Mutating an antibody Fv against a DUF4325 domain

The starting design was an antibody Fv set against a DUF4325 domain-containing protein from Gammaproteobacteria. All structures and changes in binding described here were predicted, and none was measured.

Target: MITRLVASLMKTLKIGSEFSKVPRGRYRTDGTASGERFREDFLRKRLSLLSAGEKLQIVIDDDVEGYGSSFLVEGFAGMVKYGYMHANELLSKIEIKIY

Starting design: VH: QVQLVESGGGVVQPGRSLRLSCAASGFTFNVYRMHWVRQAPGKGLEWVAVIKLRSGKKYYADSVKGRFTISRDNSKNTLYLQMNSLRAEDTAVYYCARATPLGIFLDIYIDIWGQGTMVTVSS VL: DIQMTQSPSTLSASVGDRVTITCRASQSVFEDLAWYQQKPGKAPKLLIYKADTLYSGVPLRFSGSGSGTEFTLTISSLQPDDFATYYCQQNFPPRTFGQGTKVEIK

Here is the predicted structure of the unmutated complex.
Amino acid sequence: MITRLVASLMKTLKIGSEFSKVPRGRYRTDGTASGERFREDFLRKRLSLLSAGEKLQIVIDDDVEGYGSSFLVEGFAGMVKYGYMHANELLSKIEIKIY
Amino acid sequence: QVQLVESGGGVVQPGRSLRLSCAASGFTFNVYRMHWVRQAPGKGLEWVAVIKLRSGKKYYADSVKGRFTISRDNSKNTLYLQMNSLRAEDTAVYYCARATPLGIFLDIYIDIWGQGTMVTVSS
Amino acid sequence: DIQMTQSPSTLSASVGDRVTITCRASQSVFEDLAWYQQKPGKAPKLLIYKADTLYSGVPLRFSGSGSGTEFTLTISSLQPDDFATYYCQQNFPPRTFGQGTKVEIK
Repeated sequence: MITRLVASLMKTLKIGSEFSKVPRGRYRTDGTASGERFREDFLRKRLSLLSAGEKLQIVIDDDVEGYGSSFLVEGFAGMVKYGYMHANELLSKIEIKIY
Repeated sequence: QVQLVESGGGVVQPGRSLRLSCAASGFTFNVYRMHWVRQAPGKGLEWVAVIKLRSGKKYYADSVKGRFTISRDNSKNTLYLQMNSLRAEDTAVYYCARATPLGIFLDIYIDIWGQGTMVTVSS
Repeated sequence: DIQMTQSPSTLSASVGDRVTITCRASQSVFEDLAWYQQKPGKAPKLLIYKADTLYSGVPLRFSGSGSGTEFTLTISSLQPDDFATYYCQQNFPPRTFGQGTKVEIK
């Protein structure tokens, strides 16, 4: 029980509490809550820590009132747009969670 | 046919309470974020509150925070707004509103509105 | 909070006219902007979302453009059904509306 709970917390990225309660904008020049900053400083780092076959749970409803469309595109689709991984690889590594 | 029907409006004195209801039909209620938006007579639209789908997390405009409570009963397809400590500036038509489905838009835009219920707060 | 300012506040026009309404945001909202139409005594209806995308069932004479802080709603040939008040809305918390633009028959 405790080991599974700790493992779950270690493999979970809560956007609201760990990144921003007001995610918005595309690029770093748009502000500190941009899709670029989320992708480069949070999502990529967390994905690089996964073992083979593991998934990163991304909690999108963690005290985030709403998301900007530019943030979602640059944050998530940017992984494919900038060549970090193929879309099927990204989808196999993440699991979107809504509270 | 997608429909939202508000009820519970009326005339009340300042400091009193009212509870608004919104009956939803024609769609799967429990997968939508729901909002209250109000419009004072002759004035523009003002967002009041949102309640998220499964988590039930709630967000309020500063003007109503601490006085109003948004809630939902997914088994009855009903949205509520409990309004306490009412003030004259709360006088408005209150609209029940459905946000776009989670996924493409993540509750970005309101696509369905009810017809509204009038709340008048006066001495 | 992001303030949304519409202009003009009131617009008089004839059937067939091209009508343009503007909406300015106090800071960038990117393309996360919607337009609503409201007739007297009725609830608002969504016209346009993401600045330029028509909602289902909206006539093609309506169009939207803009990004960042400046946005326009255009009605290419005004029809009798289009006399209403129009509101822009930005979607970053807390959500805010413009003050409205009333389009009246000349």

Heavy- and light-chain residues carry the prefixes H: and L:, and target residues have none. Numbering runs sequentially along each chain rather than following an antibody scheme.

The Fv sat over the target loop from I60 to G68. H:R33 and H:K52 formed salt bridges with D61, while L:R95 formed one with E65, which also lay against H:V50, H:Y59 and L:P93. H:L106 touched I60 and Y67, and CDR-H2 reached I98 and Y99. On the light-chain side, L:D32 hydrogen-bonded to S69, L:E31 paired with R26, L:F30 rested on G25 and D30, and L:F92 met R24 and G68. Each trial was compared with the parent, the best design up to that point.

1. L:D32G was predicted to impair binding severely. The CDR-L1 aspartate had nestled against G68 and S69, hydrogen-bonding to both the side chain and backbone of S69. Glycine has no side chain to do this, a likely reason for the loss, although the variant could not be placed reliably on the target.

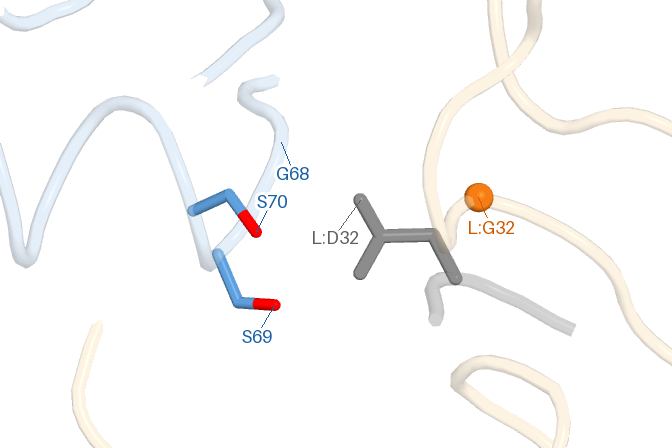
L:D32G beside G68, S69 and S70, with the old side chain gray, the new one orange and target residues blue. Here and below, any dashes link polar atoms that lie close in one sampled model; some don't hold up in repeat predictions, and the text doesn't count them.

2. L:F30I was expected to reduce affinity. The phenylalanine had covered G25 and D30, and the variant's binding mode was uncertain. A flat ring may fit over the exposed backbone of a glycine better than a shorter, branched side chain does.

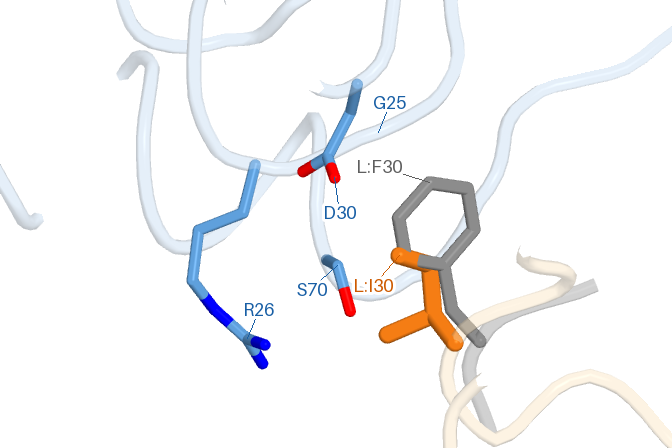
L:F30I with G25, R26, D30 and S70.

3. H:Y59W was predicted to improve binding, and it became the parent. Where this CDR-H2 tyrosine had touched only E65, tryptophan spread across D63, V64 and E65, so the larger ring plausibly helped by covering more of the loop. Its neighbors adjusted too. H:R33 gained a hydrogen bond to the V64 backbone, H:K52 shifted from V64 and E65 toward D63 and the D61 backbone, and H:S55 lost its bond to D61.

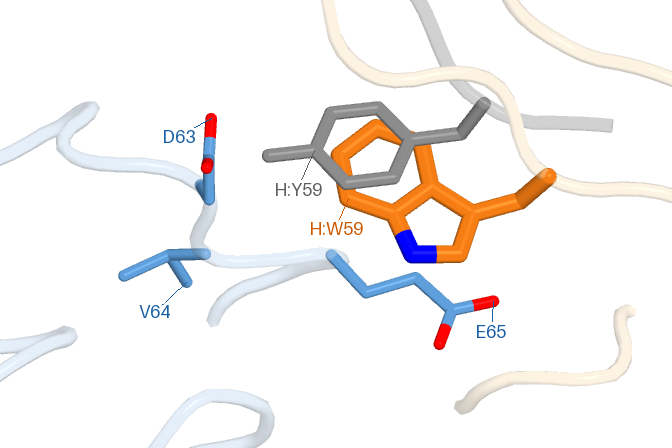
H:Y59W with D63, V64 and E65.

4. Together, H:R33Q/H:W59N/H:F105S/L:R95Q were expected to reduce affinity sharply. In the parent, H:R33 had held D61 and the backbone of V64 and E65, and L:R95 had also bonded to the E65 backbone. H:W59 had covered that loop, while H:F105 lay against L72 and F76. No dependable model of the complex emerged. Removing both positive charges and both rings probably weakened several footholds at once, but their shares cannot be separated.

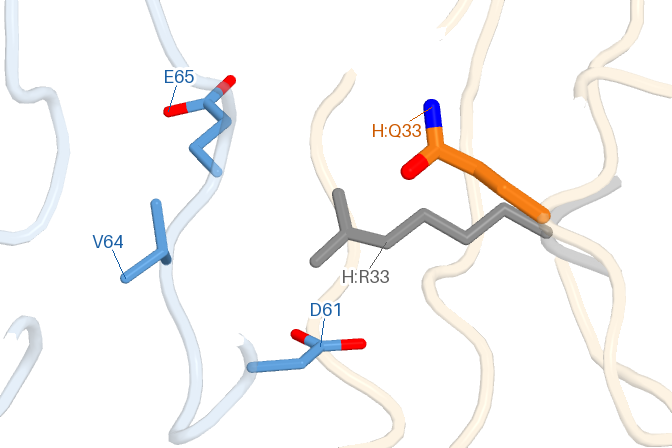
H:R33Q with D61, V64 and E65, the variant laid onto the earlier design's pose.

5. With L:P93N, binding was predicted to be impaired. The proline had pressed against E65, and the asparagine variant had no well-defined placement. Proline offers a compact nonpolar surface and restricts the backbone, so the mutation may have cost both a contact and the shape of CDR-L3.

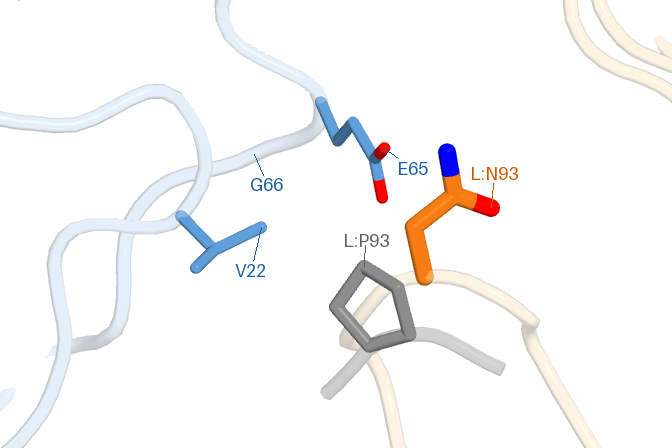
L:P93N with V22, E65 and G66.

6. H:K52R/L:E31D was expected to reduce affinity, although both mutations preserved charge. Arginine traded the lysine's salt bridge with D63 for one with D61 and bonded to the backbone of V64 and E65. Meanwhile, H:R33 lost its links to D61 and V64. The shorter L:D31 bonded to S69, giving up the glutamate's contacts with R26 and S70. New salt bridges from H:K57 to D63 and L:R95 to E65 apparently did not compensate. Reach may matter as much as charge here, though either mutation could have been responsible.

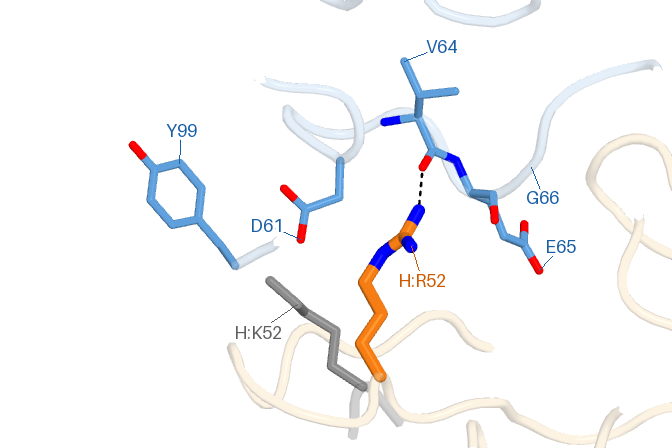
H:K52R with D61, V64, E65, G66 and Y99, the old binder laid onto the new pose.

7. For L:S28N, the prediction was improved binding, and the mutation was carried forward. Serine had made no lasting contact with the target. With asparagine there, the residue's backbone hydrogen-bonded to R24, and nearby L:F30 also came against R24. Since the new bond came from the backbone, the benefit may reflect a small repositioning of CDR-L1.

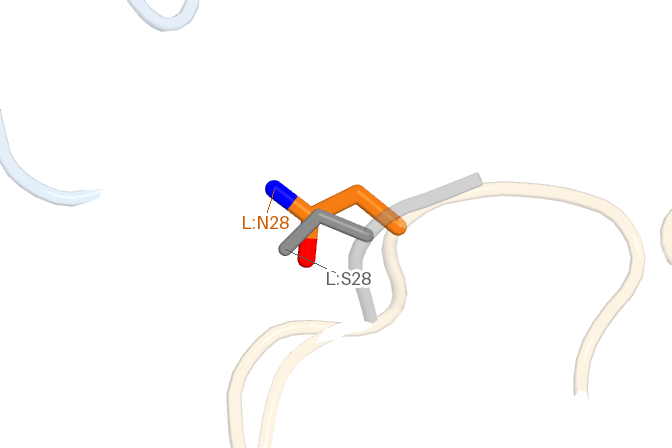
L:S28N, with no target residue close enough to be drawn.

8. H:L106W/L:F92Q was predicted to impair binding. The CDR-H3 leucine had touched Y67 and L72, but tryptophan kept only Y67. In CDR-L3, glutamine retained the phenylalanine's contact with R24 and lost V22, while L:F30 also parted from R24. Reduced nonpolar contact could explain the result, without showing which mutation mattered more.

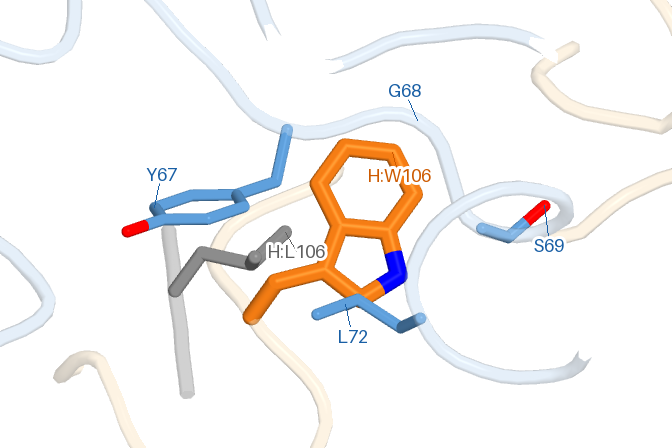
H:L106W with Y67, G68, S69 and L72.

9. A large reduction in affinity was expected from L:P93K. The proline's contact with E65 gave way to an uncertain arrangement of the complex. A positive charge might seem suited to a neighboring glutamate, but both lysine and asparagine fared poorly here, suggesting that proline's shape and rigidity counted for more.

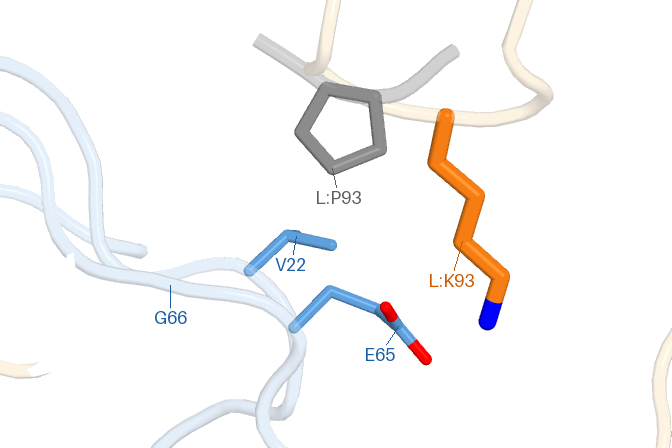
L:P93K with V22, E65 and G66.

10. The combination H:K52R/H:L106V/L:D32Y/L:P93Y was predicted to impair binding greatly. It altered the lysine bridging D61 and D63, the leucine against Y67 and L72, the aspartate bonded to S69 and the proline beside E65. The variant's position on the target was unresolved. Bulky tyrosines may have crowded the close light-chain contacts, but no single mutation can be blamed.

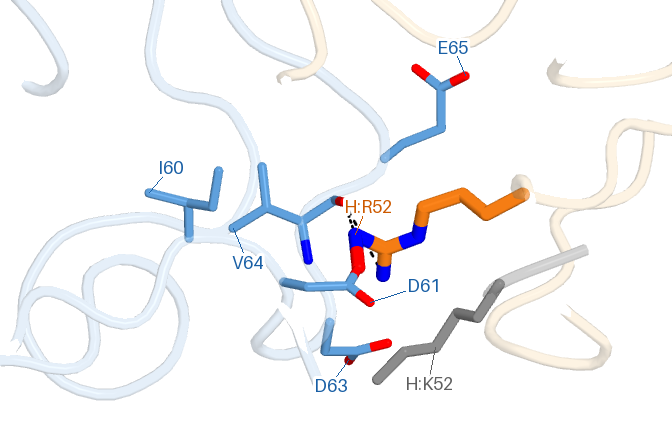
H:K52R with I60, D61, D63, V64 and E65.

11. H:W59Y/L:D32M was expected to reduce affinity substantially. Returning to tyrosine removed the broad ring over D63, V64 and E65, undoing trial 3. Methionine is a poor substitute for the carboxylate that had accepted hydrogen bonds from S69. Both probably contributed, although the model was too uncertain to show new contacts.

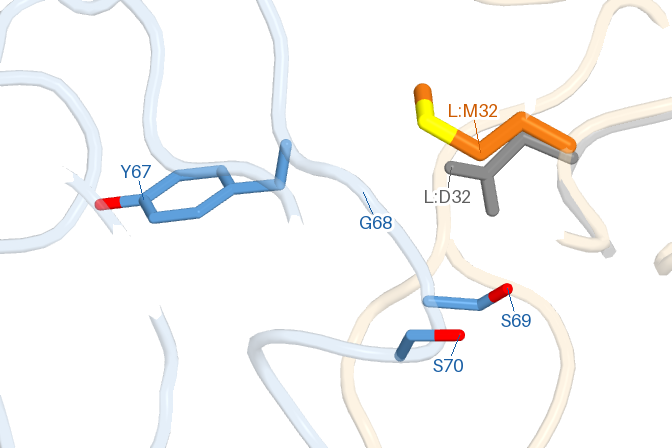
L:D32M with Y67, G68, S69 and S70, the variant laid onto the earlier design's pose.

12. Binding was predicted to be heavily impaired by L:F30W/L:D32N. The phenylalanine had spanned R24, G25 and D30, with the aspartate anchored at S69, and no trustworthy placement was found for the variant. Tryptophan may have been too large. Asparagine, though similar in size to aspartate, lacks the charge that can strengthen bonds to a backbone NH at the start of a helix. The trial did not distinguish these explanations.

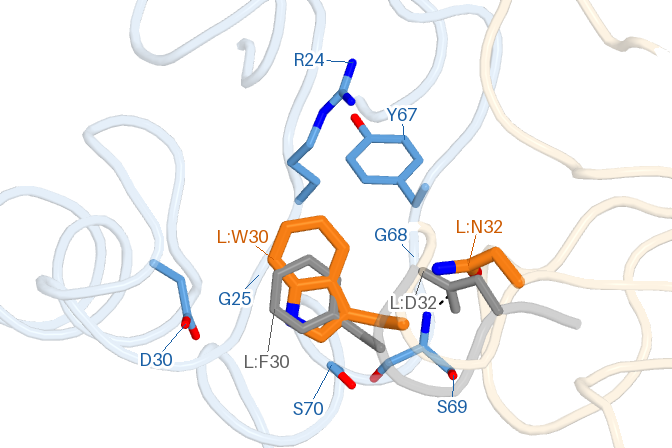
L:F30W/L:D32N with R24, G25, D30, Y67, G68, S69 and S70.

13. H:R54Y was expected to leave affinity essentially unchanged, and it was not adopted. Arginine and tyrosine both leaned against Y99. Each has a flat group that can lie along an aromatic ring, which may explain why they were interchangeable.

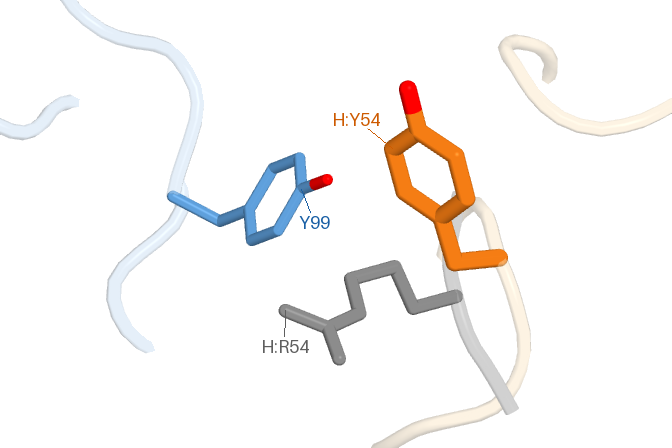
H:R54Y with Y99.

14. H:S55D/H:Y109W was predicted to improve binding and became the new parent. Neither serine nor aspartate at H:55 made a persistent target contact. In CDR-H3, tryptophan just grazed S69, where tyrosine had made no regular contact. Elsewhere, L:F30 lost R24 and L:F92 lost V22. These contacts do not explain the gain, and neither mutation was tested alone.

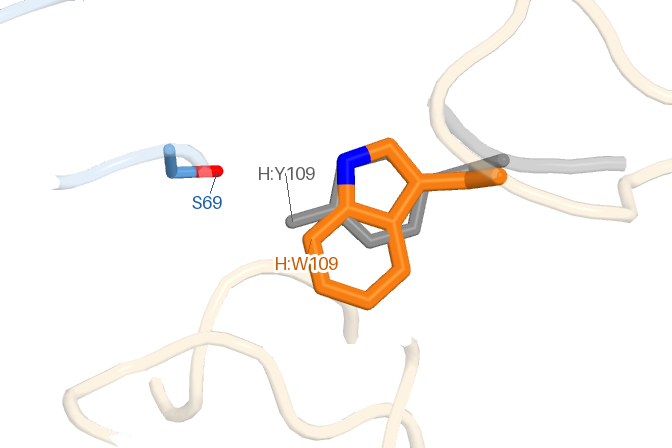
H:Y109W with S69.

15. With H:R33K/H:R54L/H:F105L/L:F30N, affinity was expected to be much reduced. Lysine kept the arginine's bond to the E65 backbone but lost D61 and V64. H:L54 no longer reached Y99, and H:L105 retained I60 and L72 but lost F76. L:N30 left G25 and D30 for S70. H:K52 also gave up its salt bridge with D63, which H:K57 took over. The smaller side chains seem to have thinned the interface in several places, leaving individual effects unclear.

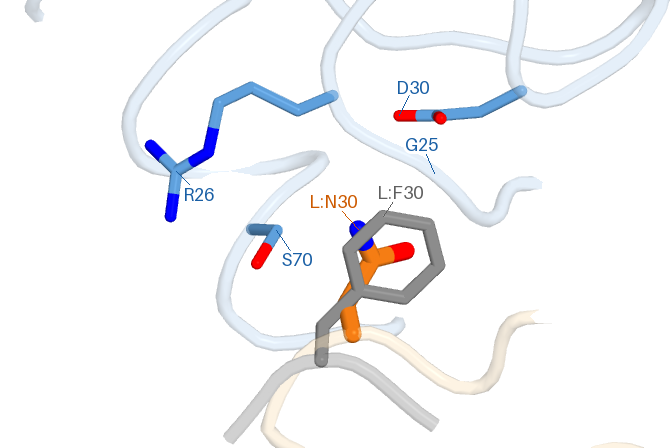
L:F30N with G25, R26, D30 and S70.

16. H:R54Y, now on the updated parent, was predicted to make little difference to binding. Tyrosine again preserved the arginine's contact with Y99, suggesting that this contact did not need a positive charge. The parent stayed as it was.

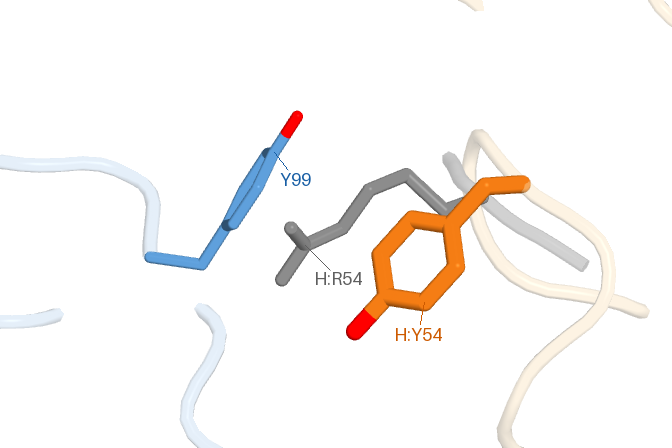
H:R54Y with Y99.

17. H:F29S/H:R54Y/H:G103S/H:D107I was expected to enhance affinity greatly, and all its mutations were kept. In CDR-H3, H:D107 had made no sustained contact, whereas isoleucine settled against Y67 and G68. H:S103 brushed I60 and L72, H:L102 gained contacts with I60 and Y67, and H:K52 reached Y99. H:54 still touched Y99, and H:29 remained out of contact. Since H:R54Y alone had been neutral, a closer nonpolar fit of CDR-H3 is a plausible explanation, but H:D107I was not isolated and cannot take sole credit.

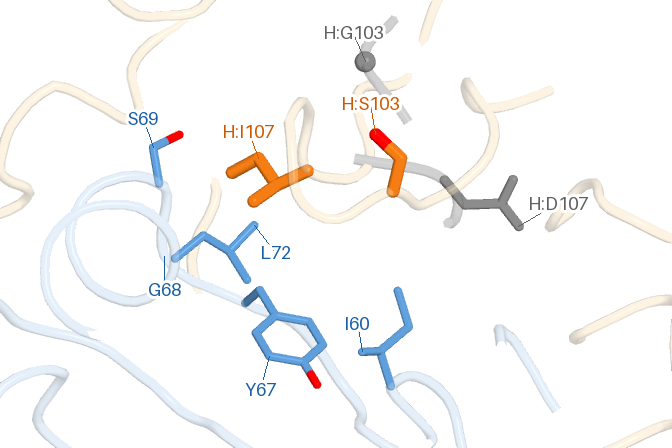
H:D107I/H:G103S with I60, Y67, G68, S69 and L72, the old binder laid onto the new pose.

The design from trial 17 was the best overall, with a confidently modelled interface and predicted binding far better than that of the start. It carried H:F29S/H:R54Y/H:S55D/H:Y59W/H:G103S/H:D107I/H:Y109W/L:S28N.

Final design: VH: QVQLVESGGGVVQPGRSLRLSCAASGFTSNVYRMHWVRQAPGKGLEWVAVIKLYDGKKWYADSVKGRFTISRDNSKNTLYLQMNSLRAEDTAVYYCARATPLSIFLIIWIDIWGQGTMVTVSS VL: DIQMTQSPSTLSASVGDRVTITCRASQNVFEDLAWYQQKPGKAPKLLIYKADTLYSGVPLRFSGSGSGTEFTLTISSLQPDDFATYYCQQNFPPRTFGQGTKVEIK

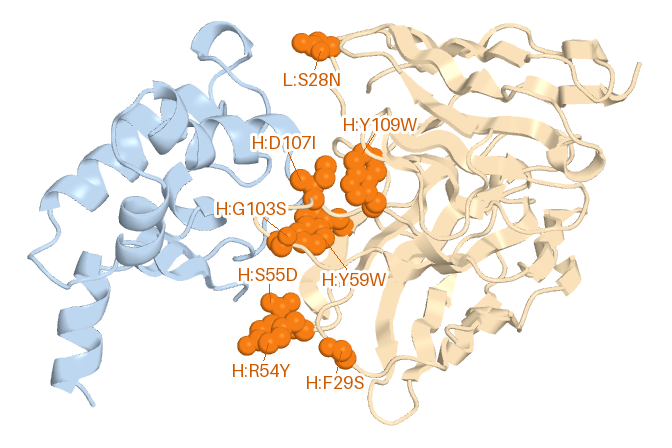
The final complex, with the target pale blue, the binder pale orange and side chains that differ from the start shown as orange spheres.

For this target, the predictions favor a binder that meets the acidic D61 to E65 stretch with both positive charge and broad cover. H:R33 and H:K52 supplied the salt bridges and backbone hydrogen bonds, tryptophan at H:59 lay along the loop, and proline at L:93 fitted against E65 and G66. The neighboring surface around I60, Y67 and I96 appears to suit nonpolar side chains, provided in the final design by H:L102, H:I104 and H:I107.

On the light chain, the predictions favor aspartate at L:32 for S69, glutamate at L:31 for R26, and phenylalanines at L:30 and L:92 over the glycine-containing loops. Asparagine at L:28 was also favored, perhaps indirectly, while H:54 accepted either arginine or tyrosine against Y99.

The clearest changes to avoid are replacements of L:D32, L:P93 or L:F30, since every variant that altered one was predicted to bind less well. Conservative swaps at H:R33, H:K52 and L:E31 also deserve caution, though they were tested only in combinations. Finally, H:D55 ended up near the like charge of D63, so its presence in the best design is weak evidence that an acid belongs there.